The target is a DUF4174 domain-containing protein from Sphingomonas.

Target sequence: MPPAPPATATAPASVAAMRWHKRVLLISASDADDPRLVEQRGMLQAWRTGAEDRDLVVIEILGERVIGAGDGAGALRRRYRLPASGFGVALVGKDGGVKLRRSRPVDAAMLAETIDAMPMRRAGGR

Starting nanobody (VHH), numbered sequentially along the chain: QVQLQESGGGLVQPGGSLRLSCAASGFTFSSYTMSWVRQAPGEGREWVSSILAGSSATYYADSVKGRFTIARDNVKNTLYLLMDSLKSDDTAVYYCARRNPDVPEYDSWGQGTQVTVSS

This is the structural model for those sequences.
């Protein structure tokens, strides 16, 4: 059997490995130039500190590329019911469940409201 | 028949203050999450702040947090944005928007009020 990778390997974590530690916003688009992707990025940038306070990480699925996680693009789209083409977003709670799914960009207030209703967040946690 | 009418914009020097108002009619105002969204020249729309139905929770964009305060008066059916420590980057048309209760979209918009921050 080949030896295990060194403990210092920096391969990106899977979305599954983020369970109980991070909330995940998955953004699916056909390519980096999709205007809805550009809009979604701007909304998140405007609310970076609010997202960080809520342990929210952003994972982009652009055609066959995945940015922010080690998963394959097809696997993520299939698991989280994201469109094979076009634009889609899904918000995954710390419990691994999908809490919000939309075909249009979701603004910071809608994300915050959804996250702040989650049990861990309501209890004063992150 | 839903109507949202913004007012209170104007020209102000940097560091100044303004209060925007949005008079709402044609719906049960207290049942809706309300937002302020702004658009600077040549830019897309930028979310500024939201206040949930029932006035318990407020949210702010990073660029305005600590300087702007959103508030609502459910008796007068009026949404407010109190803007302090204004900067030139705050120059924009400010829109009042109603969030749809069933989907995360805005379904009604006012005509906007111009805020210009210039020395």
């Amino acid at each position: 059997m080949p030896p295990a990778p060194p403990a210092t390997a920096t391969a990106p974590a899977s979305v599954a490995a983020m369970r109980w530690h991070k909330r995940v916003l998955l953004i699916s688009a056909s390519d980096a130039d999709d205007p809805r992707l550009v809009e979604q990025r701007g909304m998140l940038q405007a609310w970076r500190t609010g997202a960080e306070d809520r342990d929210l990480v952003v994972i982009e699925i652009l055609g066959e590329r995945v940015i922010g996680a080690g998963d394959g693009a097809g696997a993520l789209r299939r698991r989280y019911r994201l469109p094979a083409s076009g634009f889609g977003v899904a918000l995954v709670g710390k419990d691994g469940g999908v809490k919000l799914r939309r075909s249009r960009p979701v603004d910071a207030a809608m994300l915050a409201e959804t996250i702040d209703a989650m049990p861990m967040r309501r209890a004063g946690g992150r | 028949q839903v109507q949202l009418q913004e007012s209170g914009g104007g020209l102000v020097q940097p560091g100044g203050s303004l209060r925007l108002s949005c008079a709402a009619s044609g719906f049960t105002f207290s049942s809706y999450t309300m937002s302020w969204v702004r658009q600077a020249p040549g830019e897309g729309r930028e979310w500024v702040s939201s206040i949930l139905a029932g006035s318990s929770a407020t949210y702010y964009a990073d660029s305005v947090k600590g300087r702007f305060t959103i508030a609502r008066d459910n008796v007068k059916n009026t949404l407010y944005l109190l803007m302090d420590s204004l900067k030139s980057d705050d120059t924009a048309v400010y829109y009042c928007a109603r969030r749809n209760p069933d989907v995360p979209e805005y379904d009604s918009w006012g005509q906007g009020t111009q805020v210009t921050v210039s020395s």

All structures and binding outcomes here are computed predictions, not measurements.

Q: Is the p.Pro101Asp mutant predicted to bind less well than the starting nanobody?

A: No, it is predicted to bind better, and it becomes the incumbent, the design on which further mutations are made. Binder Pro101, in CDR3, has no lasting contact with the target, and Asp only grazes target Met110. Elsewhere, binder Pro104 gains contact with target Val106, while framework Asp62 stops packing against target Ala46. Removing the rigid proline may let the loop settle more comfortably.

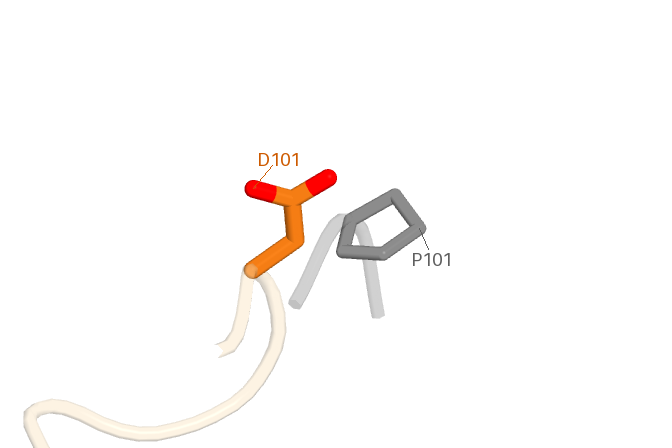
The p.Pro101Asp site, with no target residue near enough to draw; close-ups show old side chains in gray, new ones in orange and target residues in blue. Here and below, any dashes link polar atoms that lie close in one sampled model; the description keeps to bonds found in a majority of the models.

Q: Up, down or flat: how does p.Arg99Gln/p.Val103Ile/p.Pro104Val affect predicted binding?

A: Sharply down, with no reliable bound arrangement. In the incumbent's CDR3, Arg99 forms salt bridges with target Asp107 and Glu113, Pro104 rests against target Pro105, Val106 and Met110, and Val103 has no steady partner. Gln removes a positive charge, and Val replaces a ring that constrains the backbone. Either could be costly, but their effects cannot be separated.

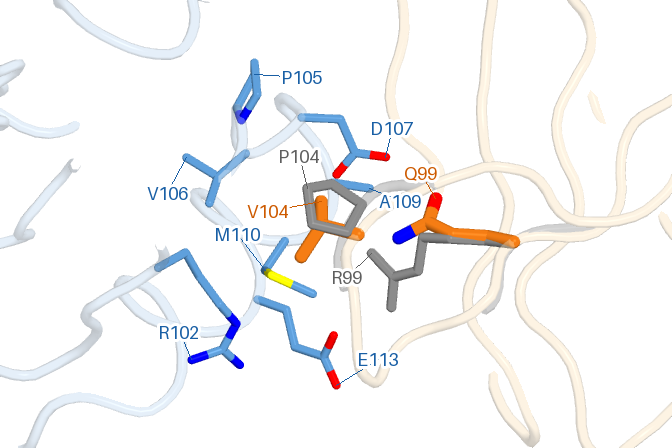
Mutations p.Arg99Gln/p.Pro104Val overlaid on the earlier pose, with target Pro105, Val106, Asp107, Met110 and Glu113.

Q: What does p.Leu52Tyr do to modelled binding?

A: It weakens it greatly. Binder Leu52, in CDR2, lies against Glu113 on a target helix, whereas the Tyr mutant cannot be placed with confidence. A long, rigid aromatic side chain may be too bulky this close to the helix.

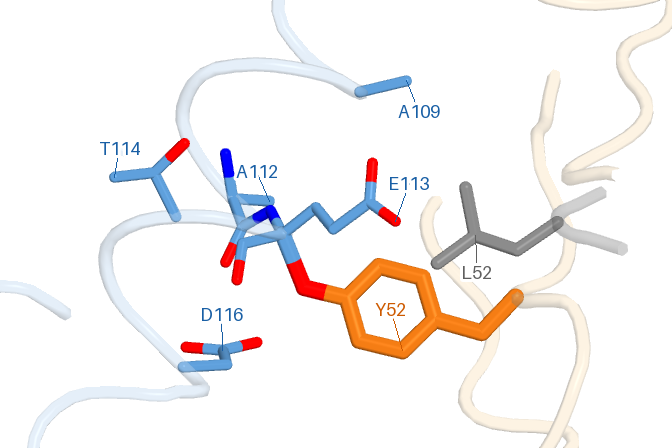
Mutation p.Leu52Tyr beside target Ala109, Ala112, Glu113 and Asp116.

Q: Quick question: is p.Val103Asp/p.Glu105Asp expected to improve binding?

A: Yes, predicted binding goes up, and both CDR3 mutations are kept. Binder Val103 has no steady contact, but Asp103 lies against target Arg104 and forms a salt bridge with it. Binder Asp105 preserves the bridge that Glu made to the same arginine and packs against it too, although it sits near the like charge of target Glu39. Two carboxylates around one arginine plausibly outweigh that repulsion, though neither mutation is tested alone.

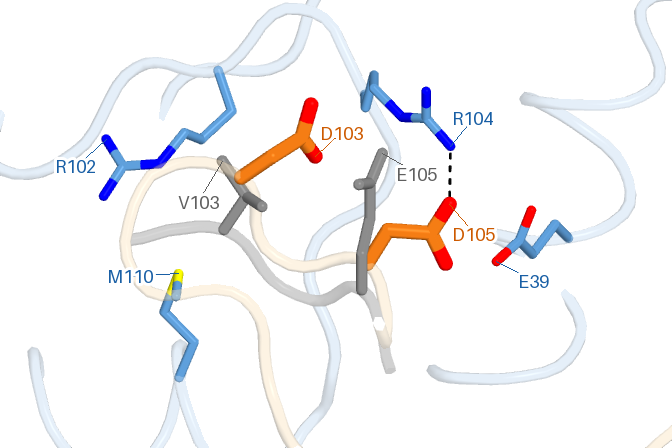
Mutations p.Val103Asp/p.Glu105Asp with target Glu39, Arg102, Arg104 and Met110.

Q: Would you judge p.Ala57Arg a gain or a loss for predicted binding?

A: Seemingly a loss, so the incumbent stands. Binder Ala57, in CDR2, makes no steady contact, and Arg merely brushes target Asp116. The charges are complementary, but no salt bridge forms in this mutant. The contacts do not explain the decline.

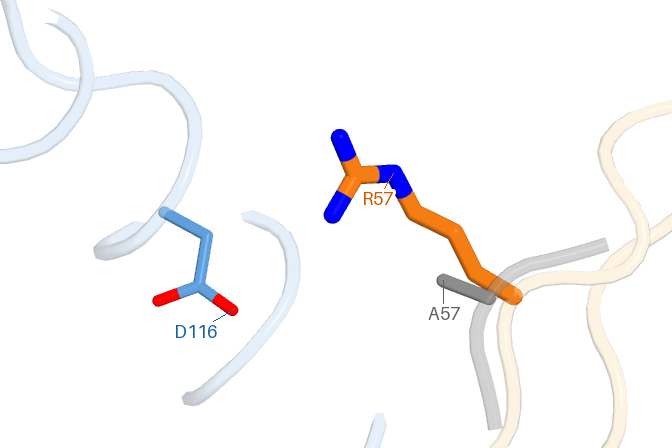
Mutation p.Ala57Arg near target Asp116.

Q: Which bin does the prediction put p.Ser50Asn in: stronger binder, weaker binder or no change?

A: Weaker binder, by a wide predicted margin. Binder Ser50, in CDR2, lightly touches target Ala109, and with Asn no dependable complex emerges. The space beside the helix may admit a small hydroxyl but not the larger amide.

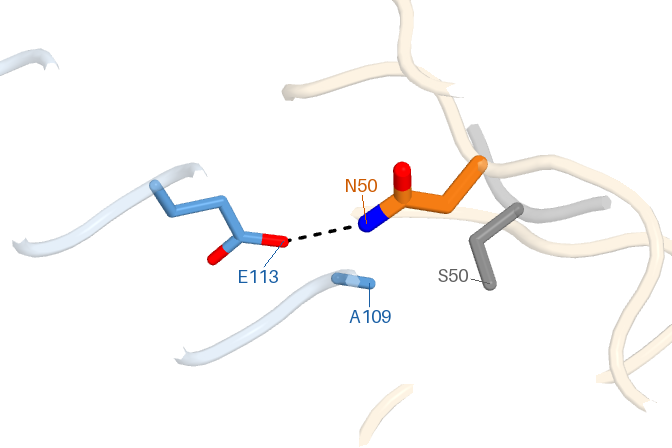
Mutation p.Ser50Asn with target Ala109 and Glu113.

Q: Is the p.Tyr59Phe mutant predicted to bind less well than the incumbent?

A: Yes, far less well. Binder Tyr59, in CDR2, lays its ring against target Ala109 and Ala112 and hydrogen-bonds to target Asp116. Phe keeps the packing but lacks the hydroxyl needed for that bond. This suggests that the polar tip matters as well as the ring.

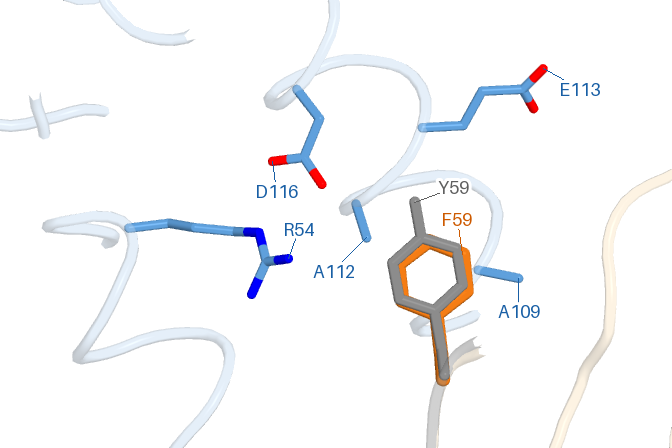
Mutation p.Tyr59Phe with target Ala109, Ala112, Glu113 and Asp116.

Q: Up, down or flat: where does p.Ser55Gly take computed binding?

A: Flat, and the incumbent keeps its Ser. Neither residue at this CDR2 position holds a contact with the target, so trimming the side chain appears to cost little in this design.

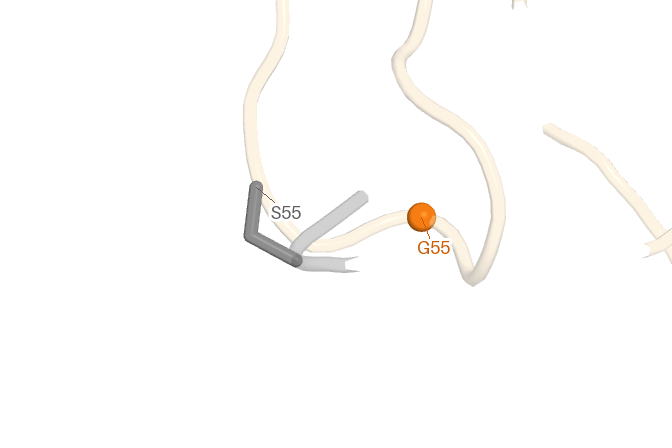
Mutation p.Ser55Gly, with the earlier binder overlaid on the new pose and no target residue near enough to draw.

Q: What is p.Tyr59Asp predicted to do to binding?

A: It weakens predicted binding severely, leaving no trustworthy pose. Asp lacks the ring with which binder Tyr59 covers target Ala109 and Ala112. It also replaces a hydrogen-bond donor with a negative charge, which target Glu113 and Asp116 would probably repel.

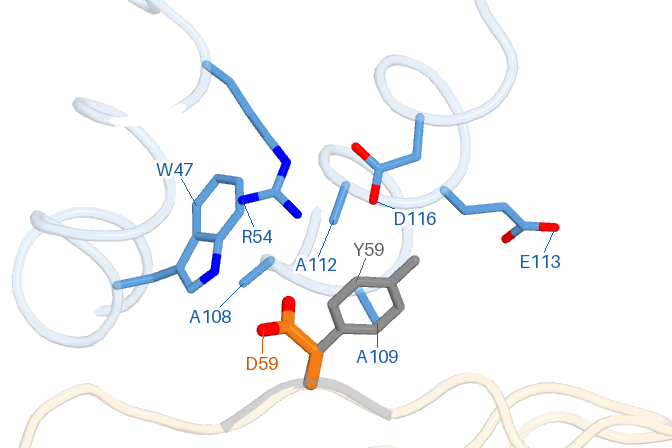
Mutation p.Tyr59Asp overlaid on the earlier pose, with target Ala109, Ala112, Glu113 and Asp116.

Q: Briefly, does p.Tyr59Leu/p.Arg99Leu/p.Asp103Glu improve modelled binding?

A: No, it is predicted to bind much worse, and its placement is uncertain. The binder gives up the ring and hydroxyl of Tyr59. It also loses Arg99, which in this incumbent leans on target Met110 and pairs with target Glu113. Leucines can supply neither polar interaction, a likely source of the loss. Binder Glu103 keeps the charge facing target Arg104, but the effect of its extra length is unknown.

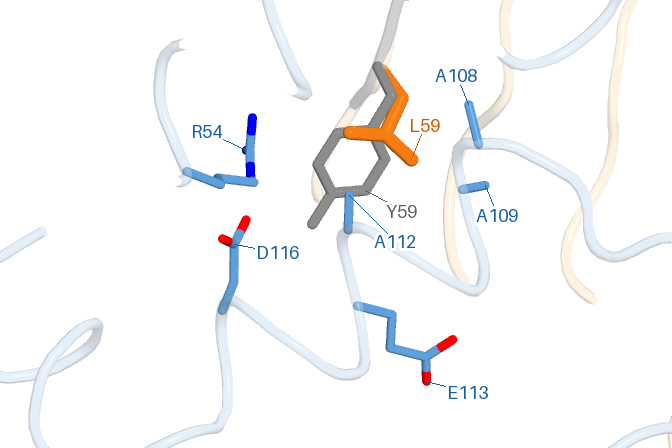
Mutation p.Tyr59Leu superposed on the earlier pose, with target Ala109, Ala112 and Asp116.

Q: In your view, is p.Tyr59Lys/p.Arg99Glu/p.Asp105Tyr a predicted gain or loss for binding?

A: Seemingly a heavy loss, with no convincing complex. Binder Lys59 cannot offer the target's alanines a flat ring, Glu99 puts an acid where Arg paired with target Glu113, and Tyr105 removes a charge that paired with target Arg104. Any of these could contribute.

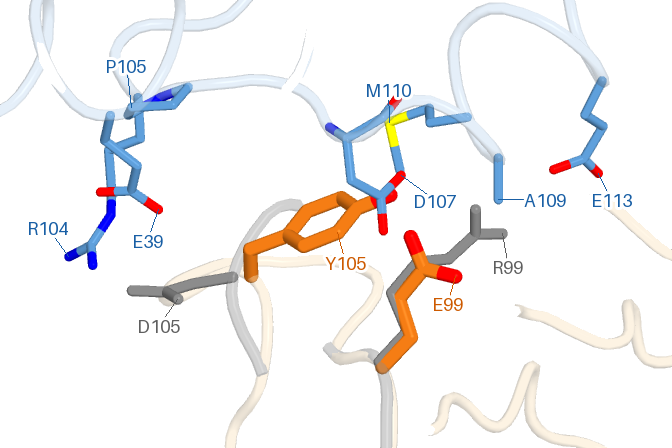
Mutations p.Arg99Glu/p.Asp105Tyr overlaid on the earlier pose, with target Arg104, Asp107, Met110 and Glu113.

Q: How does p.Tyr59Lys/p.Arg99His/p.Asp103Glu sort by prediction: stronger binder, weaker binder or no change?

A: A much weaker predicted binder, again without a settled pose. His is shorter than binder Arg99 and mostly neutral, so it is unlikely to sustain the bridge to target Glu113. However, the binder also loses Tyr59 and lengthens the acid facing target Arg104, so no single mutation can be blamed.

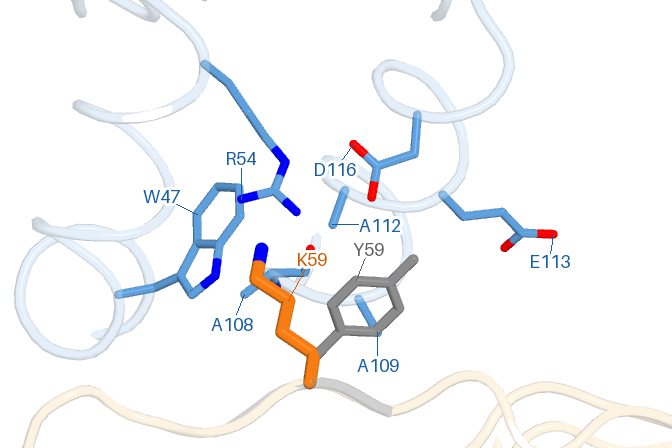
Mutation p.Tyr59Lys superposed on the earlier pose, with target Ala109, Ala112, Glu113 and Asp116.

Q: Is the p.Ser50Asp/p.Asp103Thr/p.Tyr106Arg mutant expected to bind less well than the incumbent?

A: Yes, far less well, and no reliable pose is found. Binder Asp50 brings charge to a light contact with nonpolar target Ala109, and Thr103 cannot form a salt bridge with target Arg104. Binder Tyr106, in CDR3, hydrogen-bonds to target Asp107. Arg could in principle pair with that acid, but any benefit is hidden in this combination.

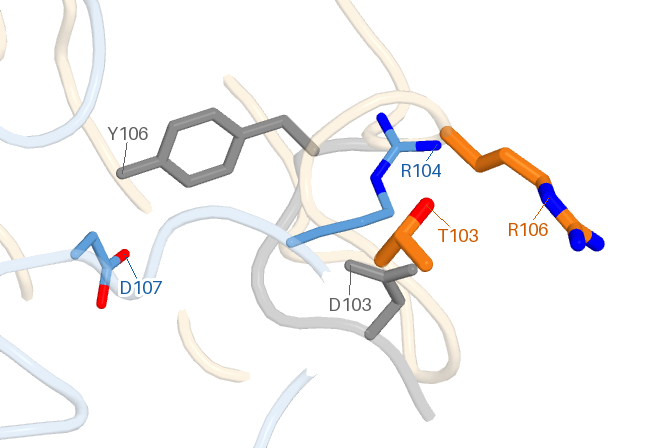
Mutations p.Asp103Thr/p.Tyr106Arg overlaid on the earlier pose, with target Arg104 and Asp107.

Q: Up, down or flat: how does predicted binding respond to p.Asn100Glu?

A: Strongly up, and this mutant becomes the incumbent. Neither Asn nor Glu at this CDR3 position contacts the target steadily, so the effect seems indirect. Binder Asp102 gains a backbone hydrogen bond with target Arg102, and binder Pro104 now packs against target Arg104, while binder Asp103 ceases to. The hydrogen bond from binder Tyr59 to target Asp116 disappears, as does the bridge from binder Arg99 to target Glu113, so those particular pairings are not indispensable. The loop may sit better, but this exchange of contacts does not readily explain so large a gain.

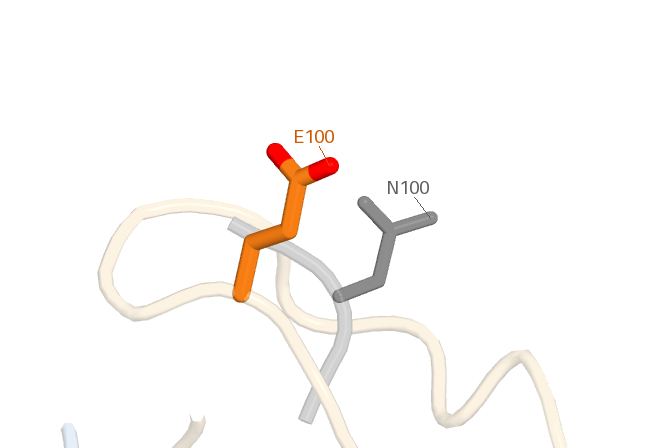
The p.Asn100Glu site, with no target residue near enough to draw.

Q: What does p.Leu52Ala/p.Gly54Lys/p.Ala57Arg do to computed binding?

A: It strengthens it, and all three CDR2 mutations join the incumbent. Binder Ala52 still touches target Glu113, Lys54 has no steady partner any more than Gly did, and Arg57 forms a salt bridge with target Asp116. Binder Ser55 and Tyr59 both gain hydrogen bonds to target Glu113, and Tyr59 packs against it as well. Arg57 alone was a loss in an earlier design, so context appears to matter. Perhaps the smaller residue at 52 lets CDR2 fit closer to the helix, which would agree with the poor result for Tyr there, but no mutant isolates this.

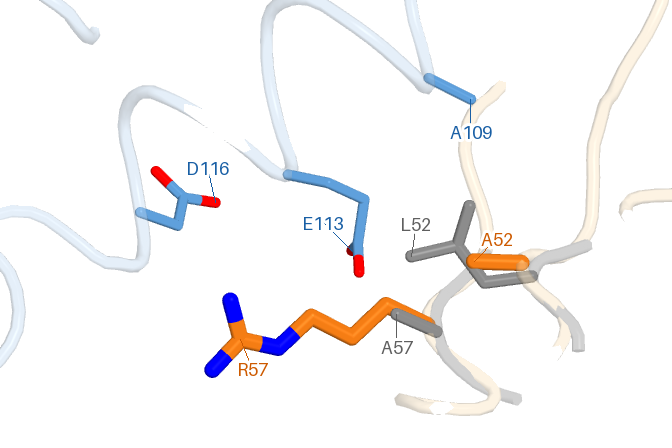
Mutations p.Leu52Ala/p.Ala57Arg with target Ala109, Glu113 and Asp116.

Q: Quick question: does p.Tyr59Arg make for better predicted binding?

A: No, it is far worse, and the binder has no well-defined placement. Binder Tyr59 now covers target Ala109, Ala112 and Glu113 and hydrogen-bonds to the last. Arg suits the helix's charge but presumably cannot reproduce that fit. Together with the Phe and Asp results, this points to a need for both ring and hydroxyl.

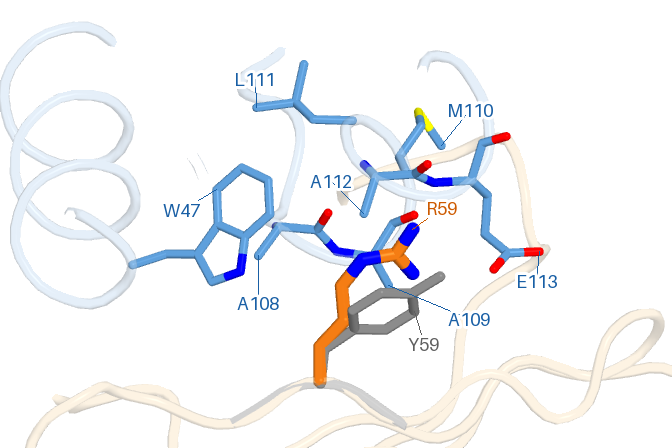
Mutation p.Tyr59Arg overlaid on the earlier pose, with target Ala109, Ala112 and Glu113.

Q: Would you call p.Arg99Tyr a gain or a loss for modelled binding?

A: Seemingly a large loss, with no credible bound arrangement. In this incumbent, binder Arg99 forms a salt bridge with target Asp107 and lies against target Met110. Tyr offers a packing surface but lacks the charge and flexibility. This single mutation supports what the combinations containing Gln, Leu, Glu and His could only suggest: the site seems to favor a long, positive side chain.

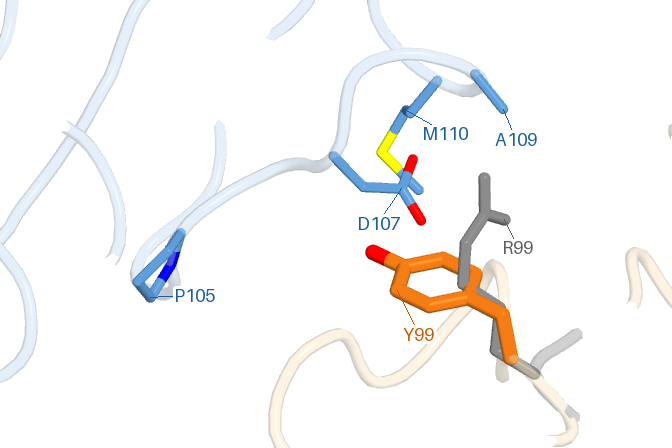
Mutation p.Arg99Tyr superposed on the earlier pose, with target Pro105, Asp107, Ala109 and Met110.

Q: Stronger binder, weaker binder or no change: which is predicted for p.Asp102Met/p.Asp103Val/p.Pro104Tyr?

A: A far weaker predicted binder. Binder Met102 loses the backbone hydrogen bond with target Arg102, while Val103 grazes target Met110 just as Asp did. Binder Pro104 nestles among target Arg102, Arg104, Val106 and Met110, but Tyr only skims target Arg104, Pro105 and Val106. The hydrogen bond from binder Tyr59 to target Glu113 also goes. Added bulk and the removal of acids near the target's arginines may together unseat CDR3.

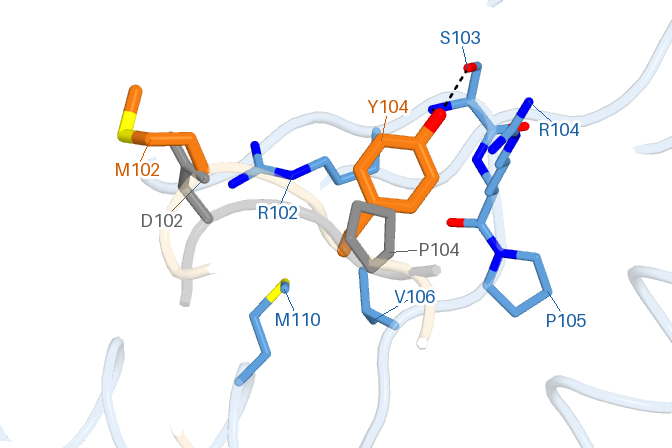
Mutations p.Asp102Met/p.Pro104Tyr with target Arg102, Arg104, Pro105, Val106 and Met110.

The best design overall carries p.Leu52Ala/p.Gly54Lys/p.Ala57Arg/p.Asn100Glu/p.Pro101Asp/p.Val103Asp/p.Glu105Asp and is predicted to bind far better than the starting nanobody, with a confidently modelled interface.

Final sequence: QVQLQESGGGLVQPGGSLRLSCAASGFTFSSYTMSWVRQAPGEGREWVSSIAAKSSRTYYADSVKGRFTIARDNVKNTLYLLMDSLKSDDTAVYYCARREDDDPDYDSWGQGTQVTVSS

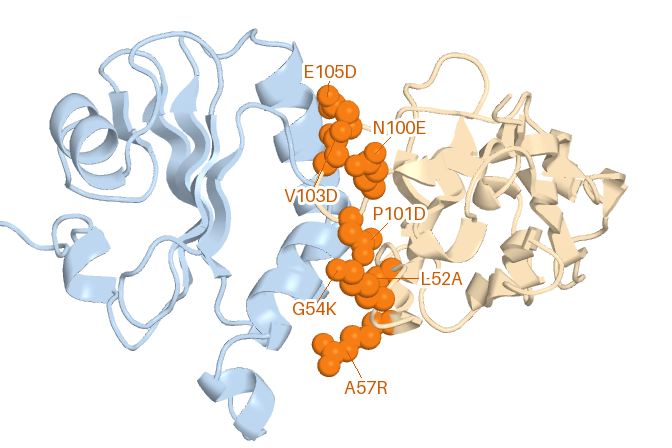
The whole final complex, with the target in pale blue, the binder in pale orange and side chains that differ from the start as orange spheres.

Along the target's helical face from Ala109 to Asp116, the predictions favor a close-fitting CDR2 that supplies partners for the acids. That means Tyr at binder 59, with its ring on the alanines and its hydroxyl available for bonding, and small residues at binder 50 and probably 52. In that setting, binder Ser55 reaches target Glu113 and binder Arg57 pairs with target Asp116.

In CDR3, they favor Arg99 beside target Asp107 and Met110, followed by an acidic stretch near the target's arginines. Binder Asp102 makes a backbone hydrogen bond with target Arg102, binder Asp105 pairs with target Arg104, compact binder Pro104 supplies packing, and binder Tyr106 bonds to target Asp107. Binder Glu100 and Asp101 seem to help indirectly. The framework also takes part, though it is never varied: binder Trp47 rests on target Met43, Trp47 and Ala108, and binder Asp62 hydrogen-bonds to target Ala46, Arg48 and Thr49.

The predictions disfavor replacing binder Tyr59, even with Phe, replacing binder Arg99, or enlarging binder positions 50 and 52. On the evidence of combined mutations only, they also disfavor trading CDR3's acids and Pro104 for neutral or bulky side chains.